Substitutions in a nanobody against an MqsR family toxin

The target is a type II toxin-antitoxin system MqsR family toxin from Burkholderiales: MAQPHGFKAVRAAVVAALLEGTYQHEARRHVDVKNLLATGEVSAVDLADLLRRSDGAGYTRSPLHGGLNIDCHILRASGWYVKFYFIDPVTIFISVHR

The starting nanobody, numbered sequentially rather than by an antibody scheme: EVQLVESGGGLVQPGGSLTLSCAASGSVRFILNMAWYRQAPGKKRELVAEIGFIEGTDYMDSVKGRFTISRDNAKNSVYLQMNSLRAEDTAVYYCAAYVFTPDGPNGYHWGQGTLVTVSS

This is the structural model for those sequences.
């Protein structure tokens, strides 16, 4: 499956992953990387609702290192910082915090 | 099938160093998390260190500052640099990896283990 391209496709893909439960997280006990979805402090449904309302102003992307030719995505919405990438068929969350 | 093979264990004096290596082979598309666990005789297996694909790391408290986990994604390999070794580090060390095959997520796989003995 092709990587989503552009803000609207990326938003739709990450929202779908949250609602379908097709996501996982980078290594679980990072002190330096806050992931409030992984800790359960924000629910997948609530996060999906936050990201659904984003307008693209806070969207950035950059190459993910590691040799896979995959982009890393950041969405900033309603004070939240959400960083992730896609490895079909799942989404991998790196950071989820305020 | 996926296979993990550890190497680098051995006998070392207190204060010494070892580097453990683990390579994954077989139908590996992508490895999300790689980890080292250890088990001393009569004790439960415990997580020593874990590294994510983008190289975020996590360590058990007793090894922080002494052990360093790293990975080489091109080789599907993970390493554990163990410095300032102590007798309580004596254990069989196991490599673990969460593997994606071409069919999707395939769960954790484990190696056979490599023995580290820290003794005078």
């Amino acid at each position: 499956m092709a990587q989503p391209h552009g803000f609207k496709a990326v938003r739709a893909a990450v929202v779908a992953a949250l609602l379908e439960g097709t996501y996982q997280h980078e290594a679980r006990r990072h002190v330096d990387v806050k992931n409030l979805l992984a800790t359960g402090e924000v629910s997948a449904v609530d996060l999906a609702d936050l990201l659904r309302r984003s307008d693209g102003a806070g969207y950035t992307r950059s190459p993910l290192h590691g040799g896979l030719n995959i982009d890393c995505h950041i969405l900033r919405a309603s004070g939240w910082y959400v960083k992730f990438y896609f490895i079909d068929p799942v989404t991998i969350f790196i950071s989820v915090h305020r | 099938e996926v296979q993990l093979v550890e190497s680098g264990g051995g006998l070392v004096q207190p204060g010494g160093s070892l580097t453990l290596s683990c390579a994954a082979s077989g139908s590996v598309r992508f490895i999300l998390n790689m980890a080292w666990y250890r088990q001393a005789p009569g004790k439960k297996r415990e997580l020593v260190a874990e590294i994510g694909f983008i190289e975020g790391t996590d360590y058990m408290d007793s090894v922080k500052g002494r052990f360093t986990i790293s990975r080489d994604n091109a080789k599907n390999s993970v390493y554990l640099q163990m410095n300032s070794l102590r007798a309580e580090d004596t254990a069989v060390y196991y490599c673990a990896a969460y593997v994606f095959t071409p069919d999707g997520p395939n769960g954790y796989h484990w190696g056979q283990g490599t023995l580290v003995t820290v003794s005078s």

All structures and effects on binding here are computed predictions, and none has been measured.

Round 1. Binder I54 lies against target E26, L64 and I94, G56 grazes target A27, and P105 rests on target P89. Do I54A, G56I and P105S together make the nanobody stick better?

Result: Yes, predicted binding improves, and this variant becomes the current lead. A54 keeps a backbone hydrogen bond to target E26 and contact with L64, I56 reaches target E26, V33 and I94, and S105 has no lasting contact. Binder Y37 and E50 gain hydrogen bonds to the target's R28–R29 stretch, which may help, but no single substitution can take the credit.

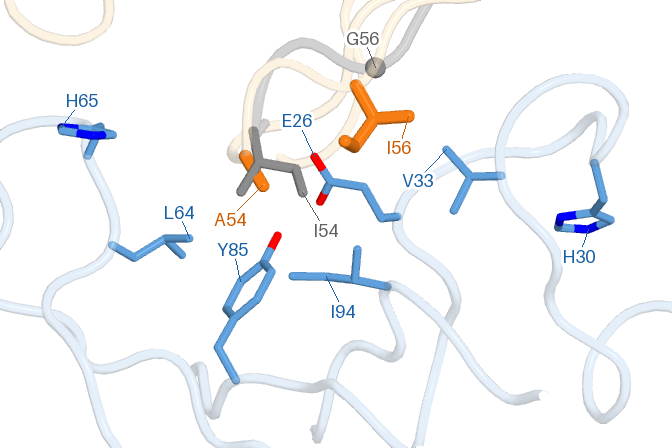
I54A and G56I near target E26, V33, L64 and I94, with old side chains gray, new ones orange and target residues blue. The close-ups each come from a single predicted structure, whose polar contacts are dashed; some don't hold up in repeat predictions, and the text doesn't count them.

Round 2. The small side chain of binder A54 touches target L64. In what direction, if any, does A54I move binding?

Result: Downward, by prediction. Isoleucine regains packing on target E26 and I94, but binder I56 loses E26 and binder Y37 loses its bond to target R28. Two bulky side chains may be competing for one patch.

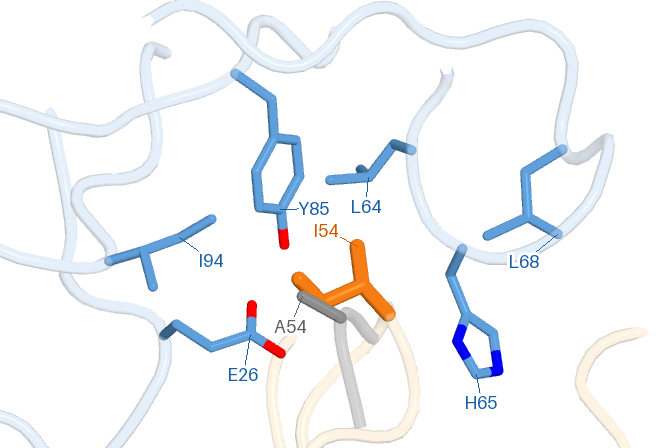
A54I beside target E26, L64 and I94.

Round 3. Binder G52 skims target E26, F53 lies against target L64, L68, I70 and Y85, and I56 meets target E26, V33 and I94. What is the expected effect of G52A, F53L and I56L?

Result: They are expected to diminish binding. A52 presses on target E26, but L53 loses target I70, L56 only grazes target I94, and binder E50 loses its bonds to the target backbone. Hydrophobic character alone seems insufficient when the shapes change.

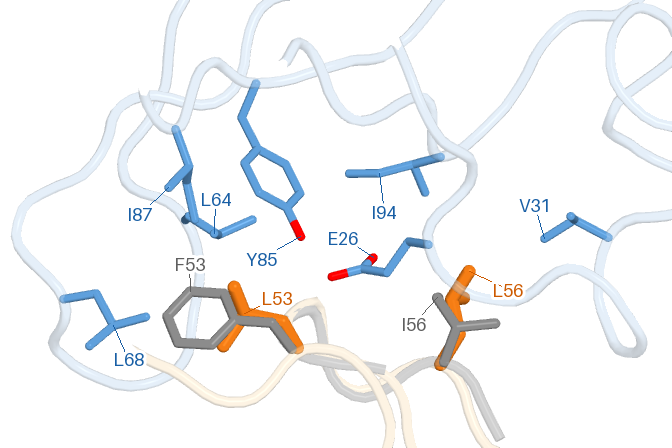
F53L and I56L among target E26, L64, L68, Y85 and I94.

Round 4. Binder I56 still covers target E26, V33 and I94. Which bin does I56G belong in: stronger binder, weaker binder or no change?

Result: A stronger binder in the prediction, and now the current lead. Glycine only brushes target V33, and binder D58 loses a salt bridge to target R29, so the contacts do not explain the gain. The improvement in round 1 probably comes from its other substitutions.

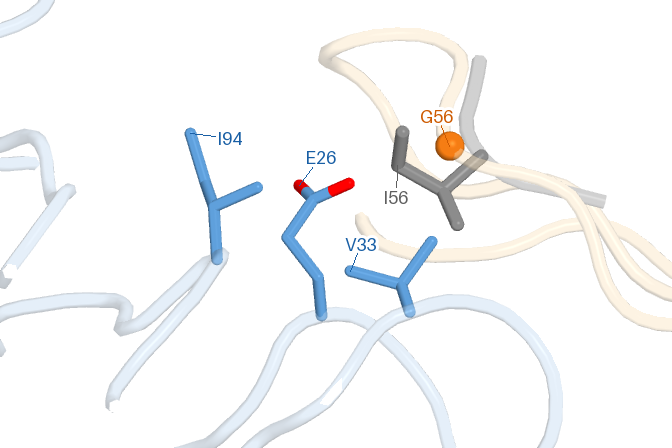
I56G near target E26, V33 and I94.

Round 5. Binder L32 rests on target I92, and F100 on target I87 and V90. Is L32Q with F100L a gain, a loss or neutral?

Result: A large predicted loss. Q32 keeps target I92 and adds a hydrogen bond to Q24, while L100 retains only target I87. Poorer coverage of the hydrophobic strands may outweigh the new bond, though either substitution could be responsible.

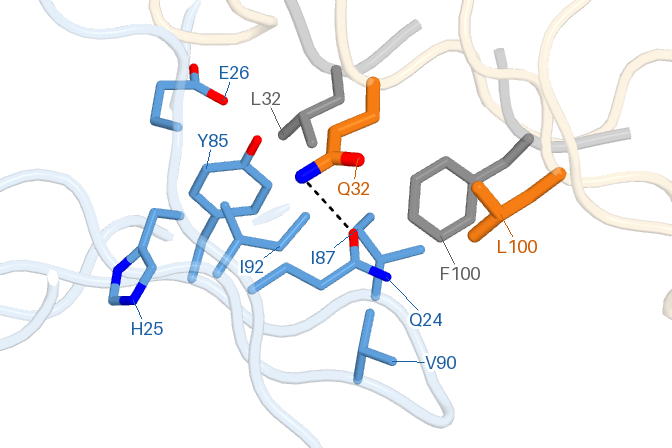
L32Q and F100L facing target Q24, I87, V90 and I92.

Round 6. Binder L32 touches target I92, while E55 just reaches target E26 and H65. Do L32K and E55G improve binding?

Result: Yes, predicted binding improves greatly, and both enter the current lead. K32 hydrogen-bonds to target Q24 and the H25 backbone and lies along H25, E26 and I92, while G55 hardly meets the target. Lysine plausibly suits this site because its carbon chain preserves packing while its charged tip finds polar partners near an acidic residue. Removing binder E55 from beside target E26 may also help.

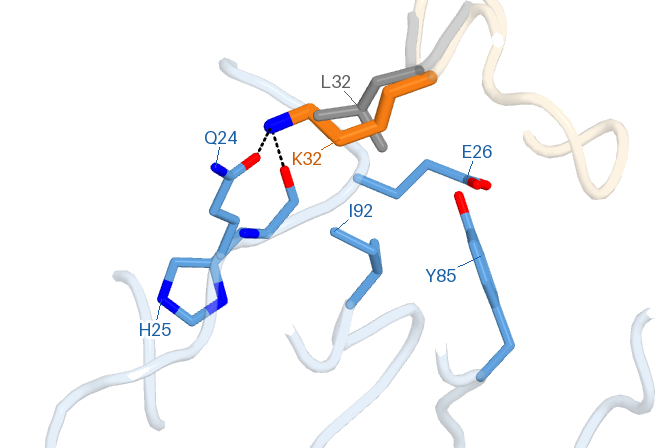
L32K beside target Q24, H25, E26 and I92.

Round 7. Binder E50 bonds to the backbone of target R28 and R29, G55 skims target E26, and D58 bonds to the backbone of target D32 and V33. Which way, if any, do E50L, G55A and D58E move binding?

Result: Sharply downward in the prediction, with no reliable placement of the nanobody and so no new contacts to read. A leucine side chain cannot make the hydrogen bonds of E50, which is one possible cause.

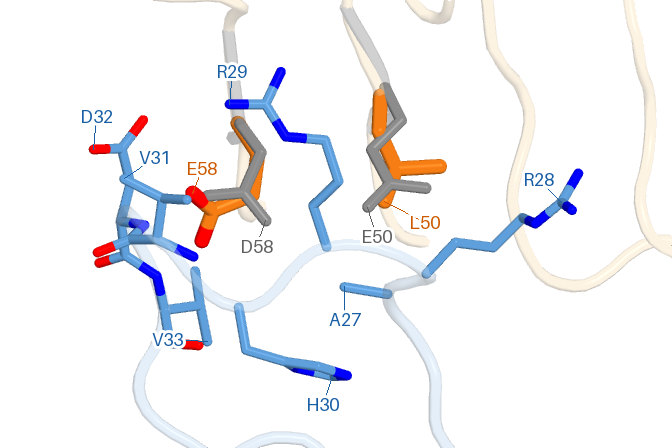
D58E and E50L laid onto the earlier design's pose, along target A27 to V33.

Round 8. Binder F53 sits against target L64 and L68, and D58 against target R29 and D32. What effect is expected from F53Y with D58E?

Result: They are expected to enhance binding, and the current lead takes both. Y53 adds target I70. E58 spreads along target R29 to D32 and adds a bond to the V31 backbone, despite the like charge of D32 nearby. Its longer reach may suit this loop, although the two contributions cannot be separated.

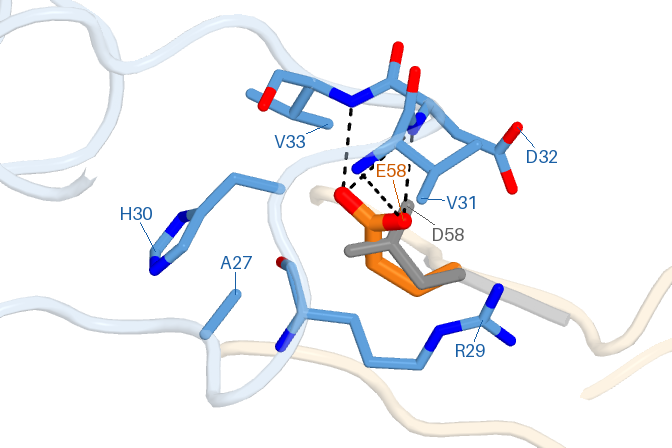
D58E alongside target R29, H30, V31, D32 and V33.

Round 9. Binder R29 bonds to the backbone of target D88, F100 covers target I87 and V90, and Y108 leans on target R28. Do R29K, F100V and Y108R give a stronger binder, a weaker binder or no change?

Result: A weaker binder, as modelled. K29 loses the backbone bond, V100 keeps only target V90, and R108 finds no stable partner, perhaps repelled by target R28. Binder K32 also loses its bond to target Q24. Any of these losses could matter.

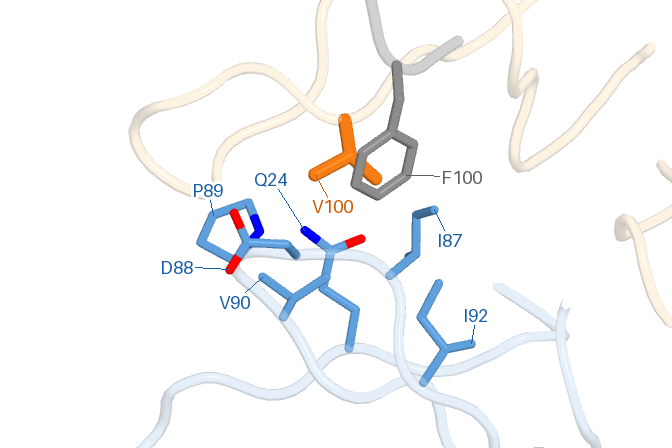
F100V near target I87, V90 and I92.

Round 10. Binder Y53 contacts target L64, L68 and I70, E58 follows target R29 to V33, and Y98 grazes target Q24. Is the Y53F, E58D and Y98R variant a gain, a loss or neutral?

Result: A large computed loss, and the nanobody shifts position. F53 adds target Y85 and I87, but D58 keeps only target R29, and R98 sits near target R28. Repulsion between R98 and R28 may compound the reversal of round 8.

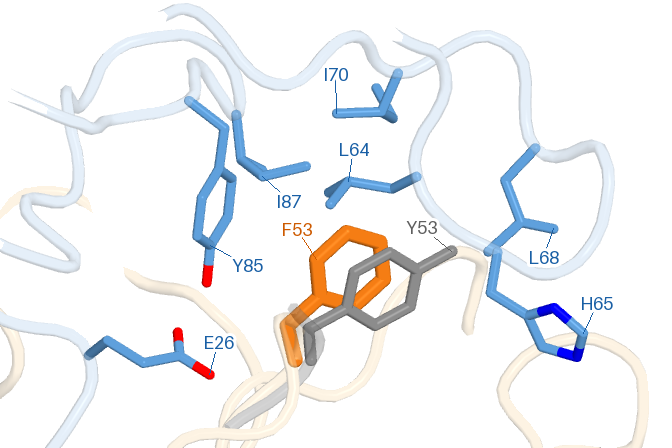
Y53F among target L64, L68, I70, Y85 and I87.

Round 11. Binder F30 nestles against target L68, I70, Y85 and I87, Y53 covers target L64, L68 and I70, and Y98 skims target Q24. Do F30I, Y53Q and Y98N make the nanobody hold more tightly?

Result: No, predicted binding is far worse, and no dependable arrangement of the complex emerges. Removing three aromatic rings, two from the same hydrophobic patch, probably costs too much packing.

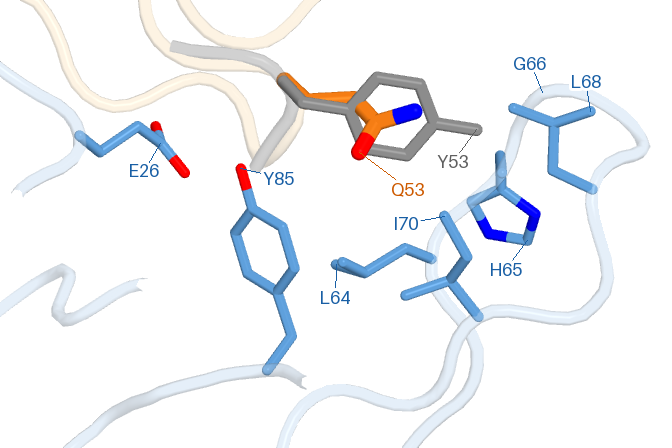
Y53Q laid onto the earlier design's pose, near target L64, L68 and I70.

Round 12. Binder G52 makes glancing contact with target E26. In what direction, if any, does G52L shift binding?

Result: Steeply downward, by prediction. L52 makes no lasting contact, the nanobody moves, and binder Y37 loses its bond to target R28. There seems to be little room for a side chain here, which also fits the decline with G52A in round 3.

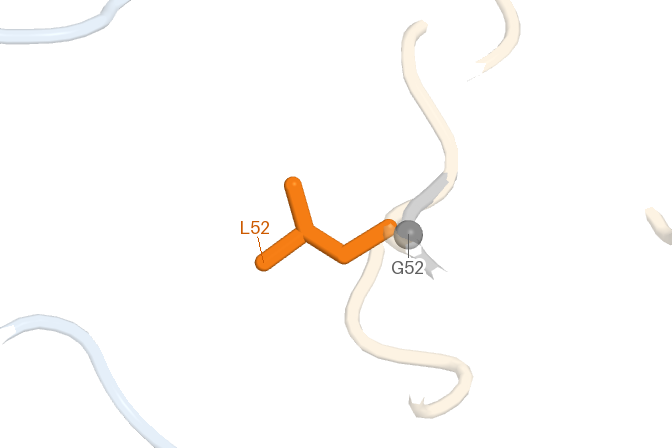
G52L with the old binder laid onto the new pose, and no target residue close enough to draw.

Round 13. Binder K32 bonds to target Q24 and H25, Y53 meets target L64, L68 and I70, and Y98 brushes target Q24. What is the expected effect of K32Q, Y53F and Y98K?

Result: They are expected to diminish binding greatly. Q32 keeps the target H25 bond and I92 contact, but target Q24 now bonds to binder K98. F53 loses target I70, and binder Y37 and E50 lose their bonds to target R28. The damage appears spread across the interface.

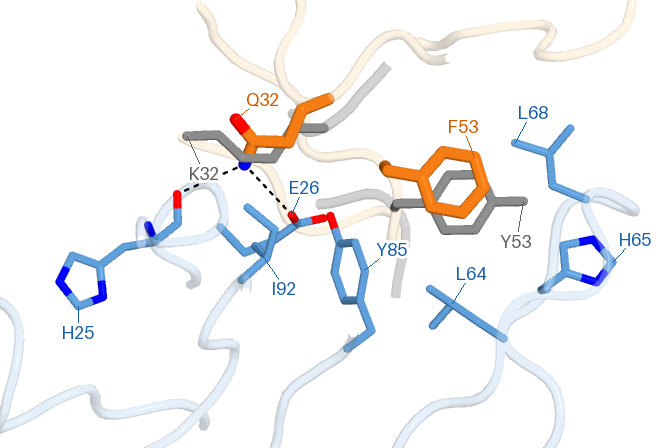
Y53F and K32Q with target H25, E26, L64, L68 and I92.

Round 14. Besides its hydrogen bonds, binder K32 packs along target H25, E26 and I92. Where does K32V fall: stronger binder, weaker binder or no change?

Result: A weaker binder is predicted. Valine still touches target E26 and I92 but cannot bond to Q24 or H25. Because this substitution comes alone, it supports a role for lysine's reach and polar tip.

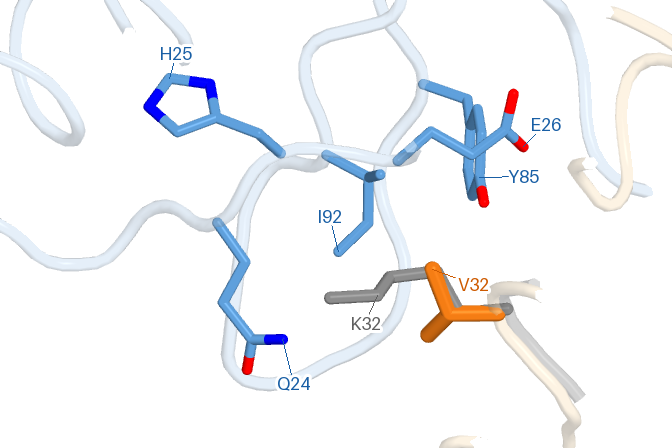
K32V beside target Q24, H25, E26 and I92.

Round 15. Binder Y98 lightly touches target Q24, and F100 rests on target I87 and V90. Should Y98F with F100Y be labelled gain, loss or neutral?

Result: A predicted loss. F98 still only grazes target Q24, while Y100 bonds to Q24 and keeps V90 but leaves I87. The added hydroxyl may draw the ring away from useful hydrophobic packing.

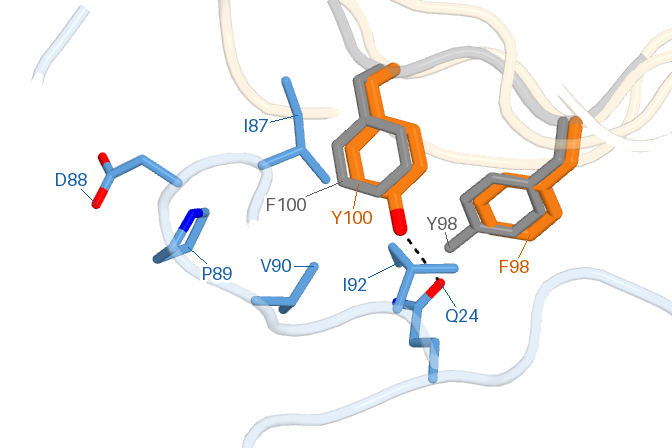
F100Y and Y98F near target Q24, I87 and V90.

Round 16. Binder G55 just reaches target E26, and F100 spans target I87 and V90. Do G55P and F100I make the nanobody stick better?

Result: No, modelled binding is far worse, and the nanobody cannot be placed with confidence. Proline may distort the CDR2 loop, and isoleucine may cover less surface than the ring, but no contacts are available to confirm either idea.

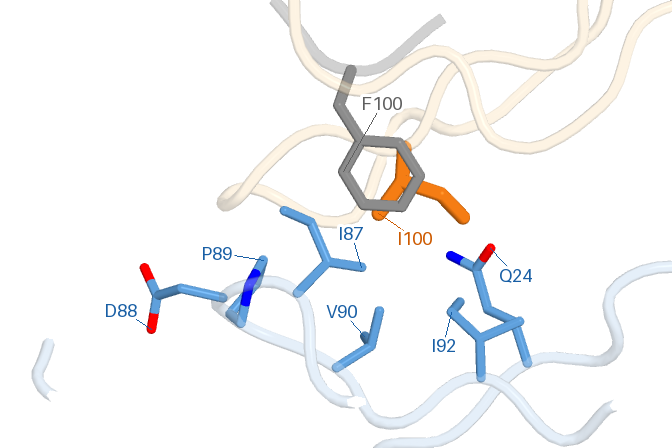
F100I laid onto the earlier design's pose, near target I87, V90 and I92.

The best design overall is the round 8 variant, which carries L32K, F53Y, I54A, E55G, D58E and P105S and is predicted to bind far better than the start: EVQLVESGGGLVQPGGSLTLSCAASGSVRFIKNMAWYRQAPGKKRELVAEIGYAGGTEYMDSVKGRFTISRDNAKNSVYLQMNSLRAEDTAVYYCAAYVFTPDGSNGYHWGQGTLVTVSS

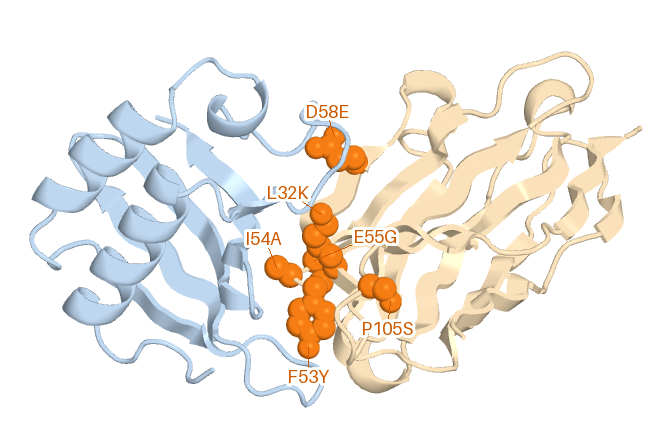
The whole final complex, with the target pale blue, the binder pale orange and side chains that differ from the start as orange spheres.

The predictions favor aromatic rings on the target's hydrophobic surface: binder F30 and Y53 over the patch around target L68 and I70, and binder F100 on target I87 and V90. Along the target loop from R28 to V33, they favor hydrogen-bonding side chains, with binder E50 and E58 reaching its backbone and Y37 bonding to R28. These preferences rest on contacts and grouped substitutions. Single substitutions give firmer support to lysine at binder position 32, reaching target Q24 and H25, and to small residues in CDR2, namely G52, A54 and G56.

The predictions disfavor bulk at those small positions and a short hydrophobic residue at 32. Variants that replace binder E50, G55, Y98 or F100 also fare worse, always alongside other changes. An extra contact or hydrogen bond is no guarantee of a predicted gain, especially when it disturbs those already in place.